# Computed antibody binding to a bacterial BFN domain-containing protein

Target, a BFN domain-containing protein from Bacteria (possibly one domain of it): MNKTVIEVHVRAVLPTTGGCAVFIGNSDKVFIVYVDQTVGSAITMFMREMSKERPLTHDLMAHLMTAVGAHVERVIINDLKNATYYARMIIAAENELQQKKIIELDARPSDCIAMATQQKAPIYVSQEVWDEVEDMSDVLRKMEEEGLKPEIDPESEATEEE

Starting antibody Fv, heavy chain (HC) and light chain (LC), each numbered sequentially: VH: EVQLVQSGAEVKKPGSSVKVSCKASGYTSTTDRIHWVRQAPGQGLEWIGYIIPEFDFSKYAQKFQGRVTLTSDKSTSTAYMELSSLRSEDTAVYYCARYNGGQAKIEVWGQGTTVTVSS VL: DIQMTQSPSSLSASVGDRVTITCRASEHILDSLSWYQQKPGKVPKLLIYNAKKLQEGVPSRFSGSGSGTDFTLTISSLQPEDVATYYCQHSFKPPTTFGQGTRLEIK

Here is the predicted structure of the unmutated complex.
Amino acid sequence: MNKTVIEVHVRAVLPTTGGCAVFIGNSDKVFIVYVDQTVGSAITMFMREMSKERPLTHDLMAHLMTAVGAHVERVIINDLKNATYYARMIIAAENELQQKKIIELDARPSDCIAMATQQKAPIYVSQEVWDEVEDMSDVLRKMEEEGLKPEIDPESEATEEE
Amino acid sequence: EVQLVQSGAEVKKPGSSVKVSCKASGYTSTTDRIHWVRQAPGQGLEWIGYIIPEFDFSKYAQKFQGRVTLTSDKSTSTAYMELSSLRSEDTAVYYCARYNGGQAKIEVWGQGTTVTVSS
Amino acid sequence: DIQMTQSPSSLSASVGDRVTITCRASEHILDSLSWYQQKPGKVPKLLIYNAKKLQEGVPSRFSGSGSGTDFTLTISSLQPEDVATYYCQHSFKPPTTFGQGTRLEIK
């Protein structure tokens, strides 16, 4: 790969009036990806490894992947245009003849983060996006000092990310 | 259409404080920022700070640190700027402006609030 | 803090002229730059954002160019209603400072 990528981790998921704020980054910088309530709840449940009575949509997707010999290998937040993030999901698959295939899908950043968190796959950010995002570490630090309370209502319908 | 409506003109004495309101009407996003900018007579635009209402998080220009406080009331969609220890140099038109996080631009400005500081 | 320096401070031009106003940032700001027009007694009006993107409703004679530290606002054919003061502002990191302004007049 000729491009540099930065490994990041989900640091917190905080409820907002219109959905959730996903704080993602590393020790150098944290930025925010805004997601709908439903996906924010899924990310929180996956982060906490919570037991669920019913599978979420992302659980169904992972189950389908496993059934065909595939898994999420990594995700990359690779573009930022007009304050909208774009991402790719990198899926590794192996058929019954042990032939390996890499599948790259354009996907919503929210779904990429959810699937990566669920499957404990690494999350990357391209250097171009990393350089462009505003550091929101101070916001996260303020919320942590005030007793971080990621409360998410799973009853909300999904909202398309920009 | 989004509009920002500011409170009326104020005449203040040196050493006092002023609090300017900025009420948003129409559709707004909780991720938006409200910027505050002033313009002294015959002068250019000067950035004061911003607030992110959703997180009650503010940043200020160093020049105003310690004298300005930005707050918001999400229930009324109103942002406030309070400037204390007023001096004659603070005489200016004070604007609020909305930064749209979804489009990464400032396209909506309030009508301005004239603050006059004189003895 | 990032300083924004506009040039010229003022200029006069004739109707139909091509007008160029420049803005220089003291640090690299990618394309995080906006241009505003302010007519006397009016609030600022956004013309260009992200260095090159034309705001909805702004005449196409306005254009923006540049990236990094050097940016330009161009009016391809000056009209009488373009008499105003023009400001640049970066949005790269706080404080999101303005240039000092450029007064544009008709000869």

Every structure and every outcome below is a model's prediction, not a laboratory measurement.

## CDR-H1 and CDR-L2

Trial 1 carries the HC mutation T30Q in CDR-H1. Computed binding is essentially unchanged, so the starting design remains the best design so far. T30 makes only slight contact with target T17, in a loop. Q30 reaches further: it hydrogen-bonds to target T16 and packs against G18 and Y34. Those added contacts bring no predicted gain, perhaps because a longer, flexible side chain gives up freedom when it is held in place.

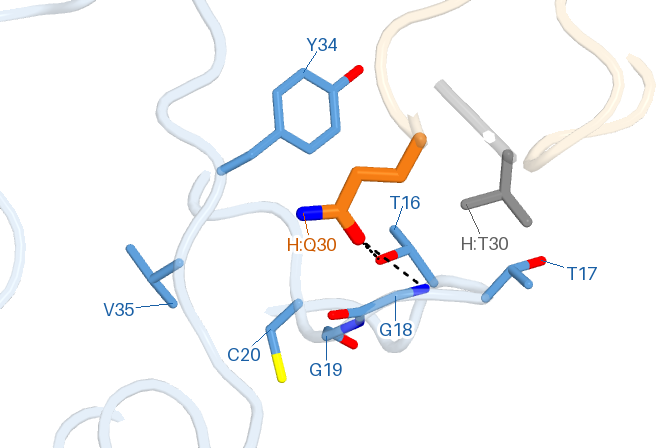
Close-up of HC T30Q, with the old side chain in gray, the new one in orange and target residues, including T16, T17 and Y34, in blue. The close-ups each come from a single predicted structure, whose polar contacts are dashed; the text counts only contacts that most of the models share.

Trial 2 moves to CDR-L2 with the LC mutation K53L. Computed binding again holds level, and the mutation is not carried forward. Neither K53 nor L53 has a lasting contact with the target, which fits the flat result. Elsewhere in the variant, HC R33 packs on target M136 and LC N50 hydrogen-bonds to target E132, but these shifts don't register in the outcome.

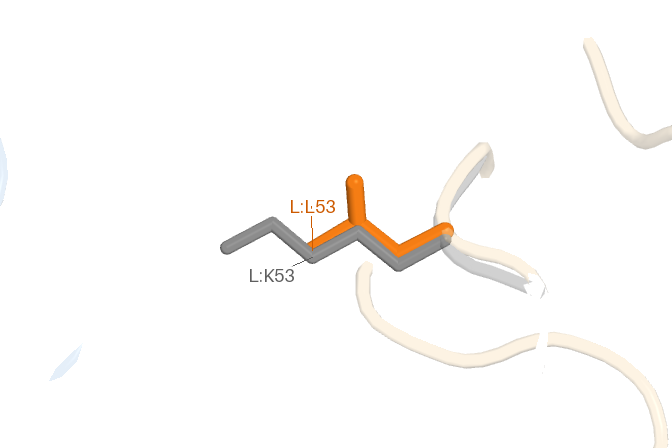
Close-up of LC K53L, with the old binder laid onto the new pose and no target residue near enough to be drawn.

## CDR-H2 at E54 and F55

In trial 3 the HC mutation is E54Y. Computed binding goes down sharply, and E54 stays. In the best design so far, this glutamate packs on target T16 and hydrogen-bonds to both the side chain and the backbone of target T17. The model finds no reliable placement for the tyrosine variant, so its contacts can't be read. A likely reason for the drop is that tyrosine replaces a compact, charged side chain with a bulky aromatic one that cannot reproduce the same polar contacts.

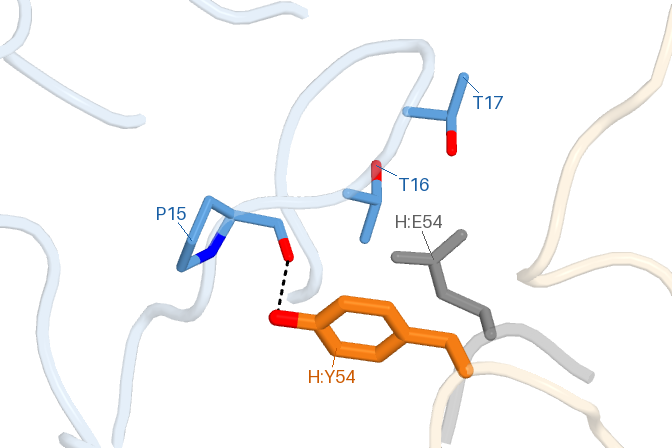
Close-up of HC E54Y beside target residues P15, T16 and T17.

Trial 4 is the neighboring HC mutation, F55I. Here too computed binding goes down by a large margin, and the mutation is dropped. F55 packs against target F23 and I32, on strands, and V139, on a helix, while its backbone hydrogen-bonds to target K142. The variant has no dependable modelled pose. Isoleucine is also hydrophobic, so greasiness alone does not seem to be enough; the loss of the broad aromatic ring is the more probable cause.

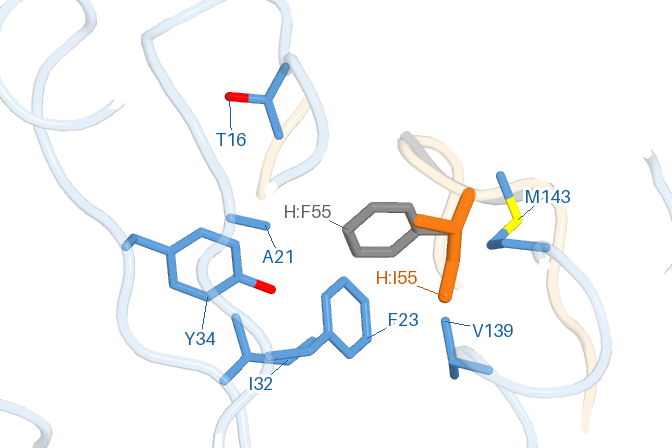
Close-up of HC F55I, with the variant laid onto the earlier design's pose, near target residues that include F23, I32, V139 and M143.

## CDR-L1 and CDR-H3

Trial 5 has the LC mutation D31R, in CDR-L1. Computed binding goes up, and R31 is carried forward in the new best design so far. D31 has no steady contact with the target, whereas R31 forms a salt bridge with target D131, on a helix. Swapping a negative charge for a positive one opposite an acidic residue probably accounts for at least part of the gain. HC Q103 also picks up a hydrogen bond to target E132.

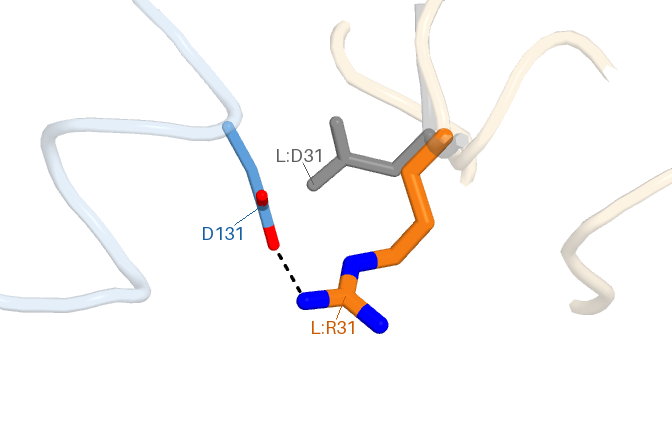
Close-up of LC D31R and target residue D131, with the old binder laid onto the new pose.

Trial 6 adds the HC mutation K105Y, in CDR-H3, to that design. Computed binding goes up once more, and Y105 joins R31 in the best design so far. Neither K105 nor Y105 touches the target steadily, so any effect must be indirect. HC Q103 exchanges its hydrogen bond with target E132 for one to the backbone of N82, and LC L30 now packs on target D131. Two backbone hydrogen bonds disappear, from HC D56 to target K142 and between HC G102 and target E134. This mixture of gains and losses does not explain the improvement.

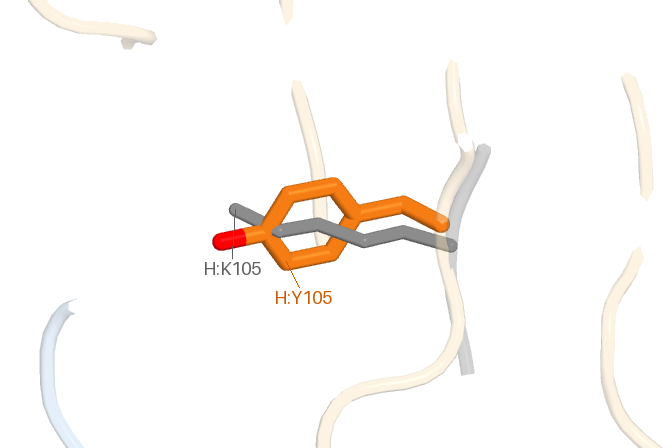
Close-up of HC K105Y, with no target residue near enough to be drawn.

## CDR-H2, CDR-H1 and CDR-L1

The HC mutation in trial 7 is D56E, in CDR-H2. Computed binding shows no meaningful change, and D56 is kept. Aspartate and glutamate carry the same charge, and each makes only marginal contact with target K142. The extra length of glutamate does not produce a firm interaction in the model.

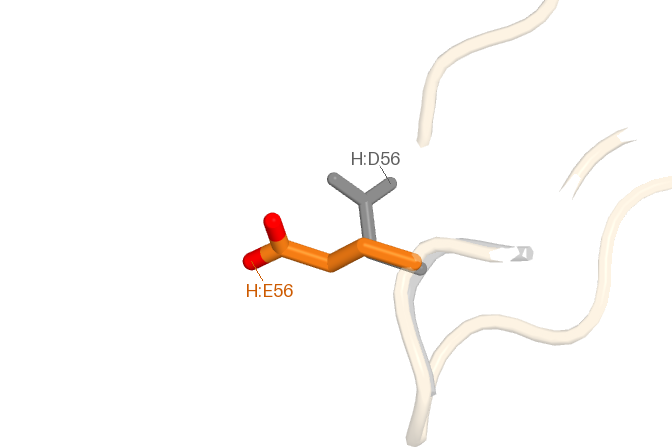
Close-up of HC D56E, with no target residue near enough to be drawn.

Trial 8 returns to CDR-H1 with the HC mutation T30S. Computed binding stays where it was, and the best design so far is unaltered. Threonine and serine are both small and polar, and both only graze target T17, so a flat result is unsurprising.

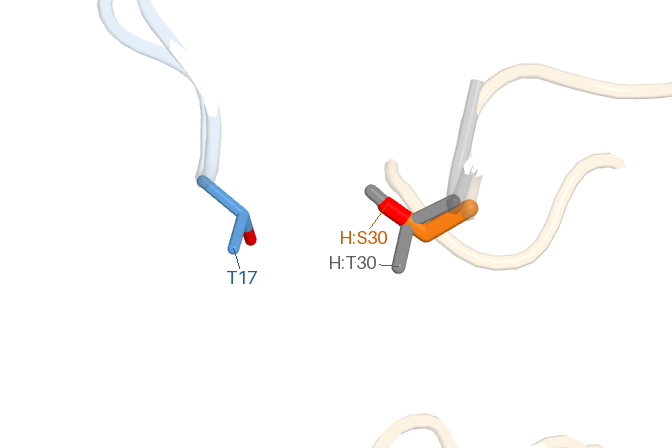
Close-up of HC T30S and target residue T17.

Trial 9 brings the HC mutation F55Y. Computed binding falls steeply, and F55 is retained. In the current best design so far, F55 packs on target F23, I32, V139 and M143, and its backbone hydrogen-bonds to K142. Tyrosine keeps the aromatic ring but adds a polar hydroxyl, which probably sits poorly among such hydrophobic neighbors. Since the variant lacks a trustworthy pose, that remains an inference.

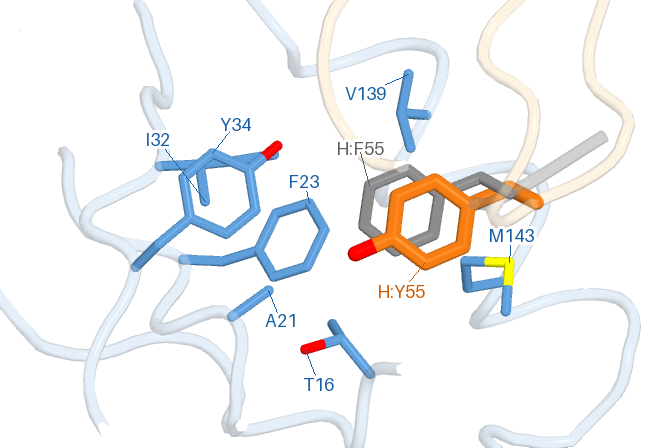
Close-up of HC F55Y, with the variant laid onto the earlier design's pose, near target residues that include F23, I32, V139 and M143.

Trial 10 combines HC T31F + LC R31H. Computed binding drops heavily, and neither mutation is carried forward. HC T31 packs on target Y34, on a strand, but F31 has no steady contact. LC R31 loses its salt bridge with target D131, and H31 puts nothing in its place. Losing that charge pair may contribute, but the two mutations arrive together and the trial cannot divide the blame.

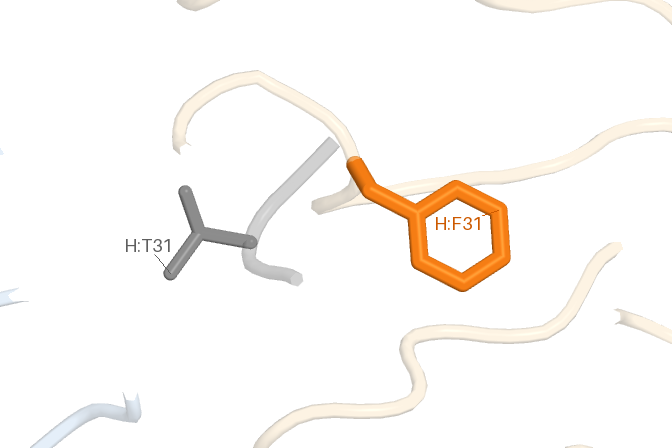
Close-up of HC T31F, one of the pair in this trial, with the old binder laid onto the new pose and no target residue near enough to be drawn.

Trial 11 is the HC mutation I52V, in CDR-H2. Computed binding goes down strongly, so I52 remains. I52 lightly touches target M136 and V139; V52 packs on M136. The variant even gains hydrogen bonds elsewhere, including one from HC R33 to the backbone of target D135. It loses the packing of HC F55 on target I32 and the hydrogen bond from HC Q103 to the backbone of N82. Valine is slightly smaller, which might disturb the neighboring packing, but the contacts alone do not account for so large a fall.

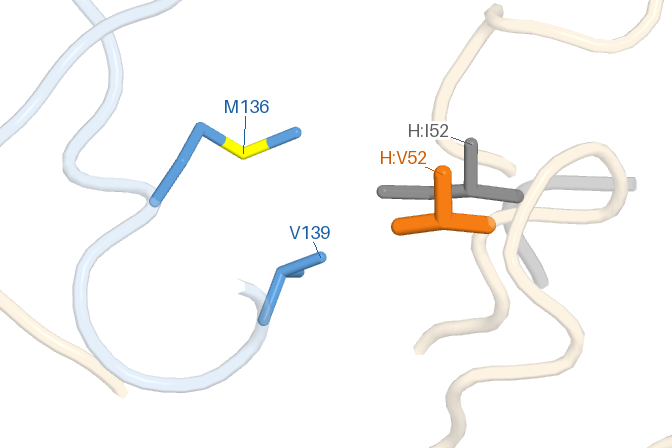
Close-up of HC I52V beside target residues M136 and V139.

## CDR-H3, CDR-L1 and CDR-H1

Trial 12 pairs HC N100P + LC S32N. Computed binding goes up, and both mutations enter the best design so far, alongside LC R31 and HC Y105. HC N100 has slight contact with target N82 and A83, while P100 grazes only A83. LC S32 scarcely meets target D131, but N32 hydrogen-bonds to its backbone. HC Y50 also gains a hydrogen bond to target E134, and HC Q103 loses the one to the backbone of N82. Asparagine's longer polar side chain offers a plausible reason for the gain, although the share owed to each mutation is unknown.

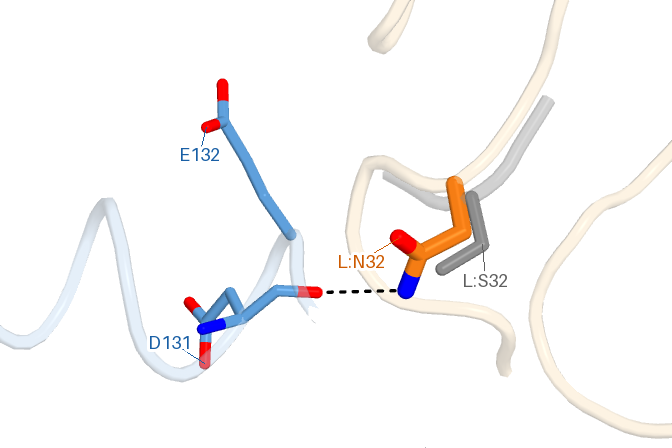
Close-up of LC S32N, one of the pair in this trial, beside target residues D131 and E132.

Trial 13 joins HC R33N + LC L30F. Computed binding goes down, and both are set aside. HC R33 packs on target E134, in a loop, and forms a salt bridge with it; N33 keeps only a hydrogen bond. LC L30 packs on target D131, and F30 extends that packing to K29 and W130. Elsewhere, the salt bridge between LC K53 and target E128 is lost. The missing positive charge at HC 33 is a reasonable suspect, but the paired design leaves the cause open.

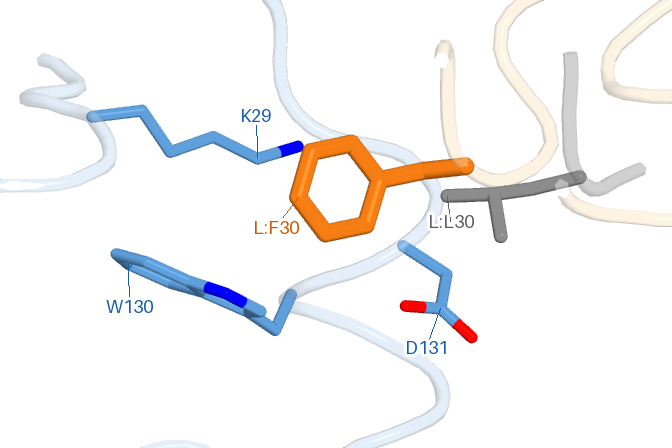
Close-up of LC L30F, one of the pair in this trial, beside target residues K29, W130 and D131.

Trial 14 has the HC mutation T31R. Computed binding is practically level, and T31 is kept. Both T31 and R31 pack on target Y34. That shared contact fits the similar outcomes, and the added charge finds no acidic partner in the model.

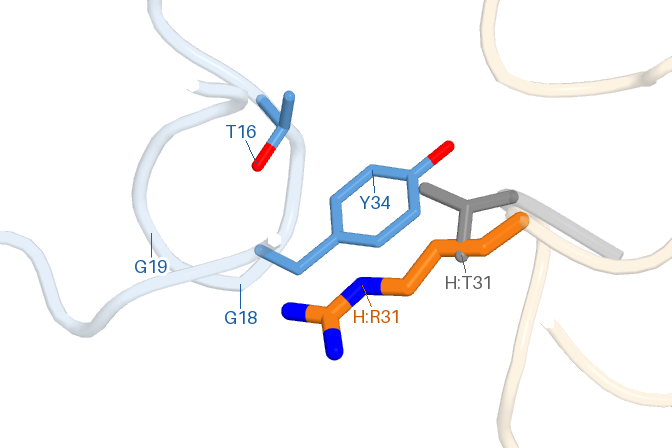
Close-up of HC T31R beside target residues T16, G18, G19 and Y34.

## The overall best design

The overall best is the design from trial 12, which carries HC N100P + HC K105Y + LC D31R + LC S32N. Its computed binding is far above that of the starting design.

Sequence of the overall best design, HC and LC: VH: EVQLVQSGAEVKKPGSSVKVSCKASGYTSTTDRIHWVRQAPGQGLEWIGYIIPEFDFSKYAQKFQGRVTLTSDKSTSTAYMELSSLRSEDTAVYYCARYPGGQAYIEVWGQGTTVTVSS VL: DIQMTQSPSSLSASVGDRVTITCRASEHILRNLSWYQQKPGKVPKLLIYNAKKLQEGVPSRFSGSGSGTDFTLTISSLQPEDVATYYCQHSFKPPTTFGQGTRLEIK

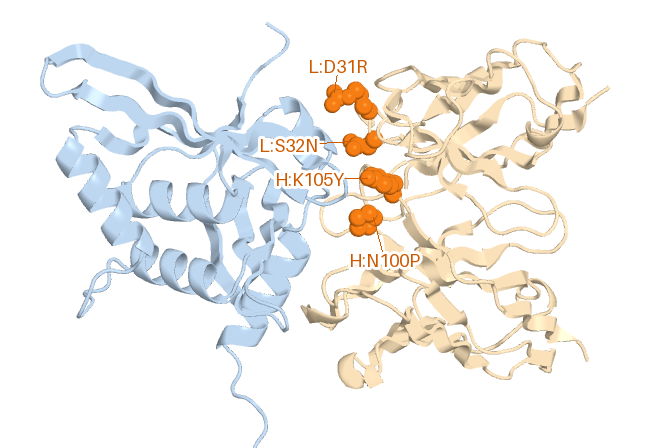
The whole final complex, with the target in pale blue, the binder in pale orange and the side chains that differ from the start as orange spheres.

## What this target wants from a binder

The predictions favor a hydrophobic anchor in CDR-H2. HC F55 sits among target F23, I32, V139 and M143, and both isoleucine and tyrosine cost heavily there, so an unmodified phenylalanine is the choice to keep. HC I52 also merits protection, since even valine is predicted to be harmful, for reasons the contacts leave unclear. Beside them, HC E54 supplies polar contacts to target T16 and T17; a bulky aromatic should be avoided there.

Around this anchor, the target presents acidic residues that suit positive or polar side chains. LC R31 pairs with target D131, and arginine is predicted to be better than aspartate at that position. LC N32 adds a hydrogen bond to the backbone of D131, though its benefit was seen only together with HC N100P. HC R33 pairs with target E134 and looks worth keeping, with the caution that its replacement was tried only alongside another mutation. In the final model LC K53 also bridges target E128 and E132, but leucine was neutral there in the starting design and was not retried later.

Other positions are more forgiving. HC T30 accepts glutamine or serine, HC D56 accepts glutamate, and HC T31 accepts arginine, all with little predicted change. Phenylalanine at HC 31 remains doubtful because it was tested only in a pair. HC Y105 shows that a residue without direct target contact can still matter to the prediction. More contacts do not guarantee stronger computed binding: the predictions favor preserving the CDR-H2 anchor first, then matching charge to the acidic surface around it.